Nanobody substitutions against enamine/imine deaminase

The surface of enamine/imine deaminase covered here is made of a helix, nearby strands and several loops, including the end of the chain. Nothing is measured in a lab: every structure and outcome is a computed prediction.

Target sequence: MTVTHHDSNARMSQITVHNGTVYLAGQVPSDPSADMRGQTEQVLARIDDLLARAGTSKAQLIAAQIWVTSMAEFDQMNAAWDSWVVPGRPPVRAAVEAKLAKPEWKVEIMVTAALPEG

Starting nanobody: ELQLVESGGGLVQAGGSLTVSCAASGRTFGIFSMGWSRQAPGKERELVAGITALGYIRYADSVKGRFTISRDNAKNTLYLQMNSLKPEDTAMYYCAAIDKEDIIRNPTKPTAYWGQGTQVTVSG

Predicted complex (target, then binder):
Amino acid sequence: MTVTHHDSNARMSQITVHNGTVYLAGQVPSDPSADMRGQTEQVLARIDDLLARAGTSKAQLIAAQIWVTSMAEFDQMNAAWDSWVVPGRPPVRAAVEAKLAKPEWKVEIMVTAALPEG
Amino acid sequence: ELQLVESGGGLVQAGGSLTVSCAASGRTFGIFSMGWSRQAPGKERELVAGITALGYIRYADSVKGRFTISRDNAKNTLYLQMNSLKPEDTAMYYCAAIDKEDIIRNPTKPTAYWGQGTQVTVSG
């Protein structure tokens, strides 16, 4: 099976698909003036949109990597996450502190998901 | 509101070819998945072929290598080219579409829009 690439520029793709698995690039907030909860909600909405474009959804999540810029705000990120995840279908998850590419970004999330079987 | 209209069905001899098409009209923005299903008398509807907005394609095992799904975004039209037709391909062929709003709203089981169907009958 070949890898397909979608919404690409010279540096990266937003979506790749291989062997029934969808990989999203790390997503960041579009309006970084929001607090951690608000930025996380924006990121999760972006993920919803990209998964749907690929023909899947958060009900098919496999894995999530979360980077936050401050562990003091971790509970705010989890408040958005816990409201968003499908009950009974959480992905494997790691969430860690890191500097992000722009100082105003508080959160970045990268997920993989399965395509539904036909 | 999104509307799907199939056409191109008919009677064809075994070994022959046929193309069915599905014209989408109305609210066509936000369509993320389209596909063909078929239903023979006394049988359950089965997926034949699907294509996502990103162009990822799937076929039922029974039609792989014989059927080709394609999509003309400029005309909002979905096609199914059927080659090497067999009597067991006889069925009503239905076009289906799923839009982004339905996937986000119902992530476990999104609701599809369906056409009225077009009959394909393979004789001999």

Residues are numbered sequentially along each chain, not by an antibody scheme. Each step alters the baseline, the best design so far, in its binding loops, CDR1 to CDR3. The first baseline is the starting nanobody, which has no reliably predicted position on the target.

Does changing Leu54 to Asp leave the nanobody with less predicted affinity than the baseline?

Result: Yes, it retains less. This CDR2 substitution trades a hydrophobic side chain for a negative charge. Neither version is placed reliably, so contacts cannot explain the loss, and Leu54 stays.

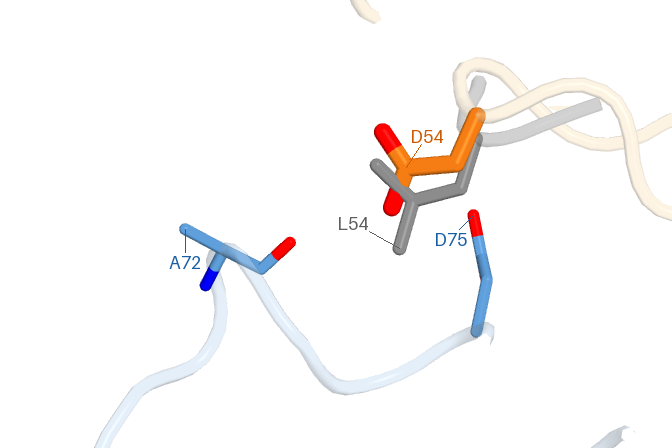
Leu54 to Asp, with the old binder laid onto the new pose, the old side chain gray, the new one orange, and target Ala72 and Asp75 blue. Here and below, any dashes link polar atoms that lie close in one sampled model; the discussion ignores those that don't recur across predictions.

Does predicted binding get worse or better with Phe32 to Val and Ile103 to Pro?

Result: Worse, most likely. CDR1 loses an aromatic ring, and CDR3 gains a residue that restricts its backbone. Placement remains uncertain, and neither substitution can be blamed alone. Both are dropped.

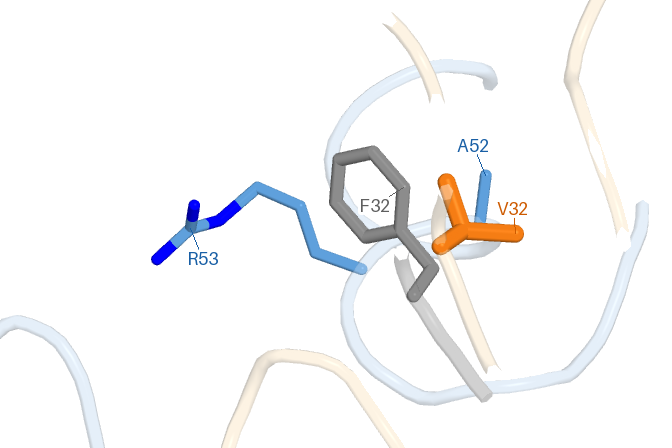
Phe32 to Val, shown with target Ala52 and Arg53.

How is a variant with Tyr56 to His and Thr108 to Leu predicted to fare against the baseline?

Result: About equally, so neither is kept. This variant does have a defined pose. His56 in CDR2 hydrogen-bonds to target Thr4 and rests against Val17 and Leu115, while Leu108 in CDR3 meets target Ala59, Val86 and Arg89. These contacts bring no clear advantage.

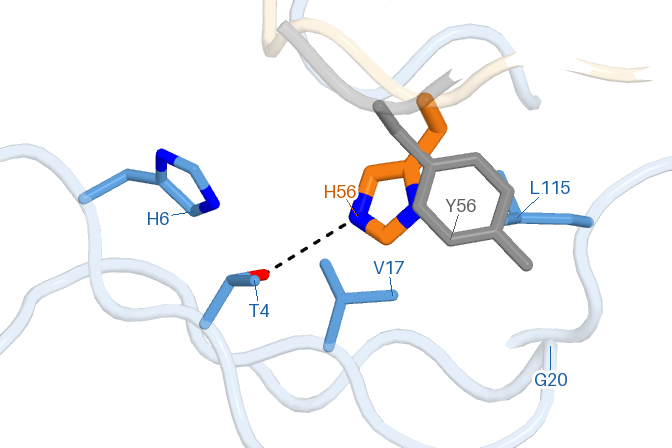
Tyr56 to His, shown with target Thr4, His6, Val17, Gly20 and Leu115.

After Ser33 to Arg, how well is the nanobody expected to bind?

Result: Probably better than before, and this becomes the baseline. The nanobody now has a defined pose, in which Arg33 of CDR1 hydrogen-bonds to the backbone of target Gly55, just past the helix. Arginine's long side chain plausibly reaches a carbonyl that serine cannot.

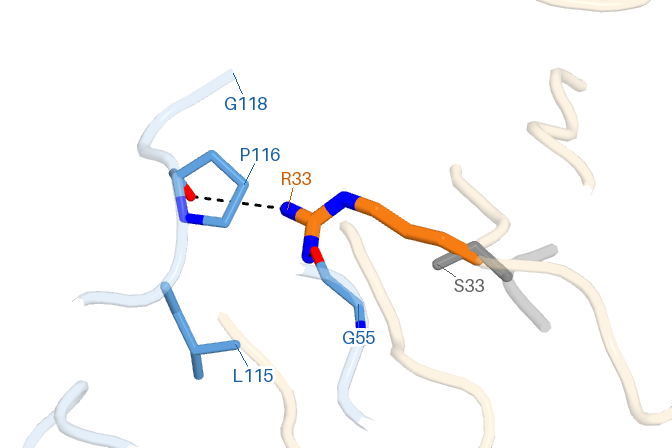
Ser33 to Arg, shown with target Gly55, Leu115, Pro116 and Gly118.

Would Tyr56 to His, made alone, hurt the nanobody's predicted grip?

Result: No, binding should hold steady. Tyr56 lies against target Val17 and Leu115. Histidine keeps Val17 and loses Leu115, but touches and hydrogen-bonds to target Thr4. The polar gain may offset the hydrophobic loss, and the baseline keeps tyrosine.

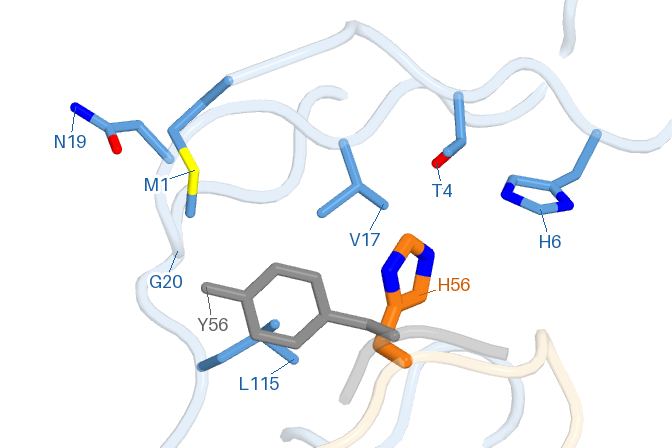
Tyr56 to His, shown with target Met1, Thr4, His6, Val17, Asn19, Gly20 and Leu115.

Does a variant with Arg33 to Ser and Ile104 to Val retain less predicted affinity than the baseline?

Result: Yes, far less. In the baseline, Arg33 bonds to target Gly55, and Ile104 of CDR3 sits against Asp48 and Ala52 on the target helix. The variant has no dependable pose. Serine has already ranked below arginine, so that reversal probably contributes, while valine's share is unknown.

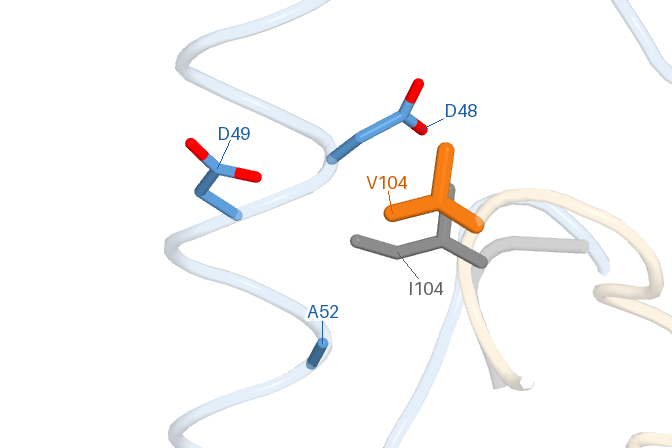
Ile104 to Val, shown with target Asp48, Asp49 and Ala52.

Is modelled binding worse or better with Ile104 to Gly?

Result: Much worse, most likely. Glycine removes the side chain that covers target Asp48 and Ala52, and the nanobody's placement becomes uncertain. Lost packing on the helix and a floppier CDR3 are both plausible causes.

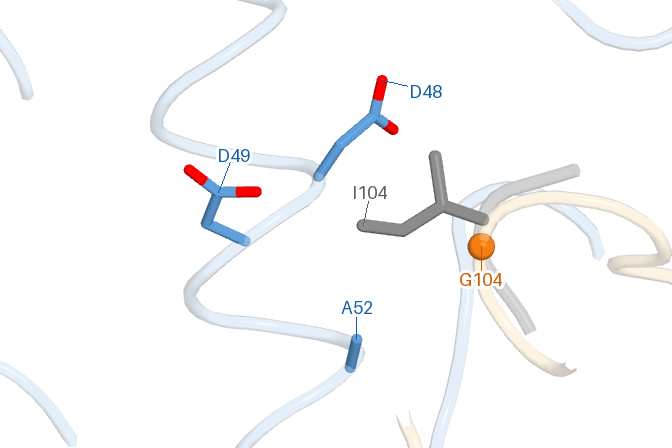
Ile104 to Gly, shown with target Asp48, Asp49 and Ala52.

How do Ile103 to Tyr and Pro107 to Leu together fare in the prediction?

Result: Far worse than the baseline. Before the change, Ile103 touches target Ala52, while Pro107, also in CDR3, leans on target Lys58 and hydrogen-bonds through its backbone to Ser57. Afterward no pose is trustworthy. Tyrosine may crowd the helix or leucine may loosen the loop, but this pair cannot separate the two.

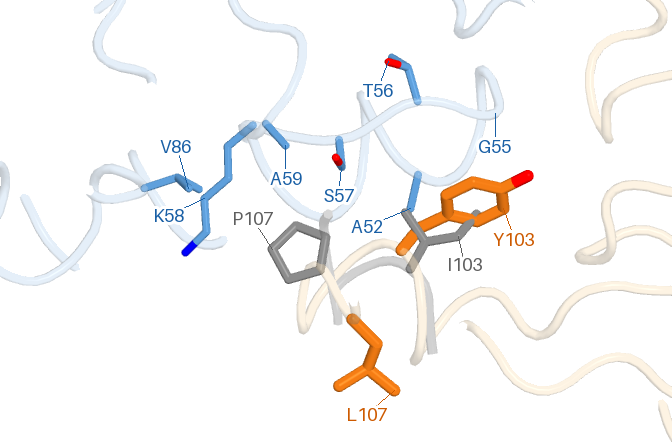
Ile103 to Tyr and Pro107 to Leu, shown with target Ala52, Gly55, Thr56, Ser57, Lys58, Ala59 and Val86.

After Arg33 to Tyr, how well is the nanobody predicted to bind?

Result: Probably less well than before. The hydrogen bond to the backbone of target Gly55 disappears, and tyrosine finds no lasting contact. Since serine also ranks lower, the position seems to need arginine's flexible reach and hydrogen-bond donors, rather than just bulk or a hydroxyl.

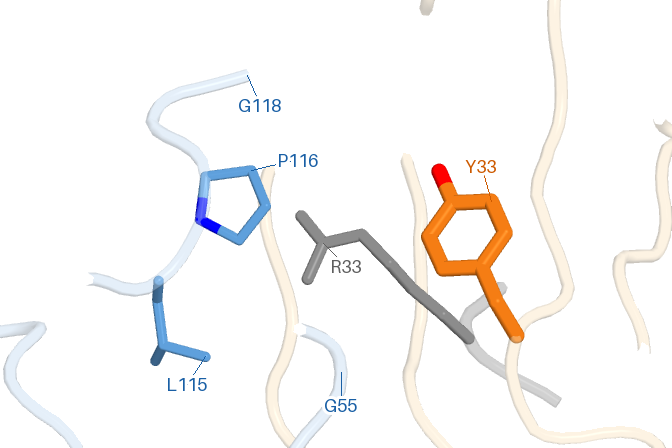
Arg33 to Tyr, shown with target Gly55, Leu115, Pro116 and Gly118.

Would Lys100 to Arg with Pro107 to Asn hurt the modelled grip on the target?

Result: Yes, it would weaken predicted binding greatly. Lys100 in CDR3 forms a salt bridge with target Asp49 and touches Ala52, while Pro107 meets target Ser57 and Lys58. The variant cannot be placed reliably. Arginine preserves the charge but changes the shape, and asparagine frees the backbone, so either could be responsible.

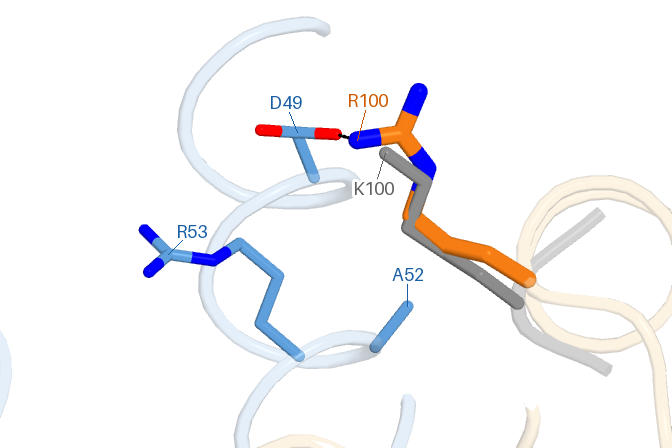
Lys100 to Arg, shown with target Asp49, Ala52 and Arg53.

Does Ile104 to Asp leave less computed affinity than the baseline has?

Result: Yes, far less. Isoleucine's contact with target Asp48 and Ala52 gives way to an uncertain pose. A carboxylate here could be repelled by target Asp48 and Asp49. Uncharged glycine also does badly, however, so lost hydrophobic packing is the likelier common cause.

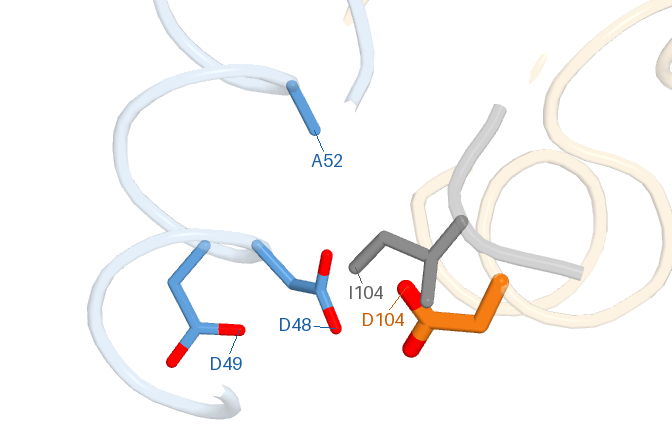
Ile104 to Asp, shown with target Asp48, Asp49 and Ala52.

Does expected binding get worse or better with Ile104 to Val and Pro107 to Glu?

Result: Much worse, most likely. The old residues engage target Asp48, Ala52, Ser57 and Lys58, whereas the variant has no settled position. Valine shortens the hydrophobic side chain, and glutamate replaces a rigid ring with a flexible acid. Any attraction to target Lys58 appears insufficient to rescue the pair.

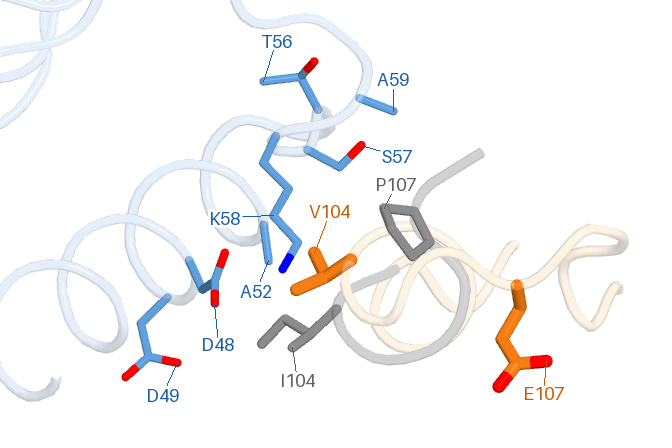
Ile104 to Val and Pro107 to Glu, shown with target Asp48, Asp49, Ala52, Thr56, Ser57, Lys58 and Ala59.

How is Pro107 to Leu, on its own, predicted to fare against the baseline?

Result: Far worse. The pose that sets proline against target Ser57 and Lys58 is no longer dependable. Leucine is also hydrophobic and has the same backbone carbonyl, which suggests that proline matters for the shape it gives CDR3. Losing it could account for the earlier pairs involving this position, though it does not clear their other substitutions.

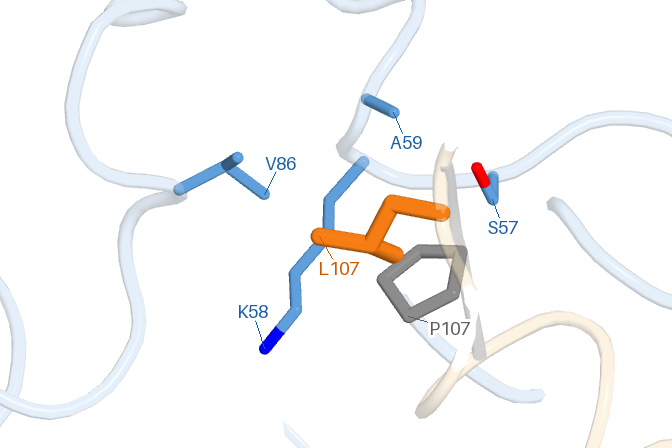
Pro107 to Leu, shown with target Ser57, Lys58, Ala59 and Val86.

After Thr111 to Tyr, how well is the nanobody expected to bind?

Result: Probably better than before, and Tyr111 joins Arg33 in the baseline. Thr111 in CDR3 has no consistent target contact, but tyrosine hydrogen-bonds to the backbone of target Gly118, presumably thanks to its greater length. Elsewhere, Arg58 of CDR2 gains a hydrogen bond to the backbone of target Leu115, which may also help hold the end of the target chain.

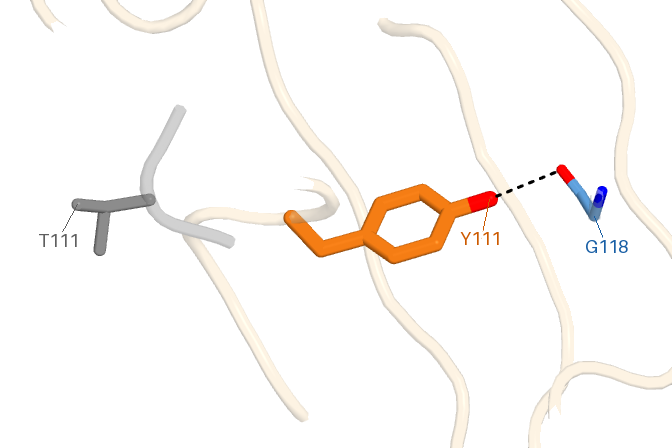
Thr111 to Tyr, with the old binder laid onto the new pose, shown with target Gly118.

Would Phe32 to Val with Tyr56 to Asp hurt the predicted grip?

Result: No, it is expected to improve greatly, and both are kept. Phe32 has no stable contact, whereas the smaller Val32 nestles against target Ala52 and Gly55. In this baseline, Tyr56 touches target Met1, Val17, Gly20 and Leu115 and hydrogen-bonds to the Gly20 backbone. Asp56 keeps Val17 and hydrogen-bonds instead to target Thr4 and His6, polar strand residues that suit a carboxylate.

The surrounding interface shifts too. Nanobody Thr52 now meets target Ala54, and nanobody Arg58 lies against target Gly20 and Leu115. In CDR3, Lys100 leaves target Ala52 and Ile103 leaves target Ser57. The smaller side chains may let CDR1 and CDR2 sit closer, but neither substitution is tested alone, so the credit belongs to the pair.

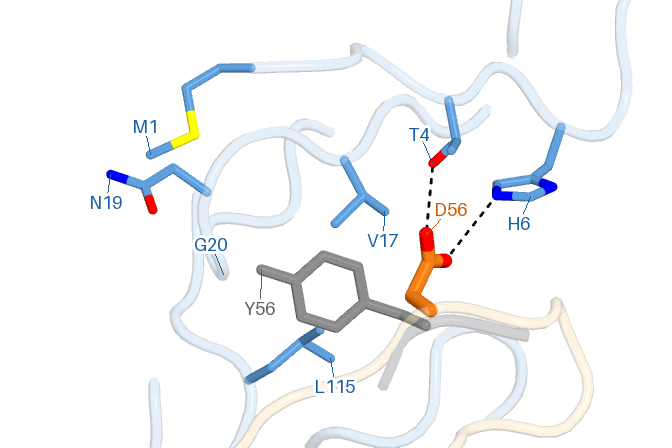
Tyr56 to Asp, shown with target Met1, Thr4, His6, Val17, Asn19, Gly20 and Leu115.

The best design of the series carries Phe32 to Val, Ser33 to Arg, Tyr56 to Asp and Thr111 to Tyr. It ranks far above the start and has a confidently predicted interface.

Final nanobody: ELQLVESGGGLVQAGGSLTVSCAASGRTFGIVRMGWSRQAPGKERELVAGITALGDIRYADSVKGRFTISRDNAKNTLYLQMNSLKPEDTAMYYCAAIDKEDIIRNPTKPYAYWGQGTQVTVSG

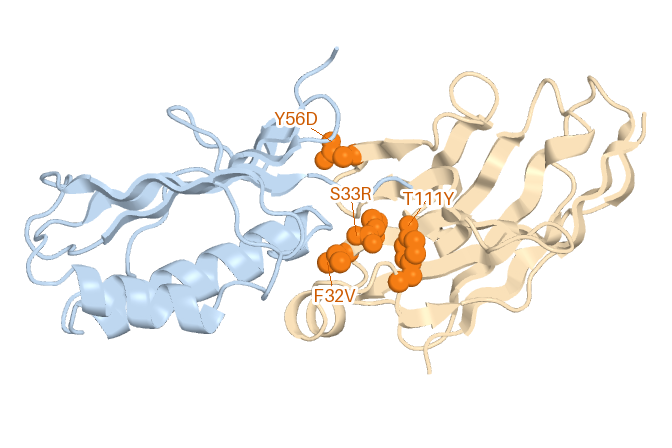
The whole final complex, with the target pale blue, the nanobody pale orange and the side chains that differ from the start as orange spheres.

Along the target helix and the loop after it, the predictions favor a CDR3 with hydrophobic Ile104 against target Asp48 and Ala52, and rigid Pro107 against target Ser57 and Lys58. Nanobody Ile103 adds packing and Lys100 pairs with target Asp49, although neither is tested alone.

They also favor long side chains that hydrogen-bond to the target backbone, with Arg33 reaching target Gly55 and Tyr111 reaching target Gly118. Nanobody Arg58 supports these by bonding to target Leu115 and forming a salt bridge with Glu117. Compact Val32 at the helix and acidic Asp56 at target Thr4 and His6 are favored together, while hydrophobic Leu54 covers target His6, Arg53 and Ala54.

In the nanobody, the predictions argue against aspartate at position 54 and serine or tyrosine at 33, and most strongly against glycine or aspartate at 104 and giving up the proline at 107.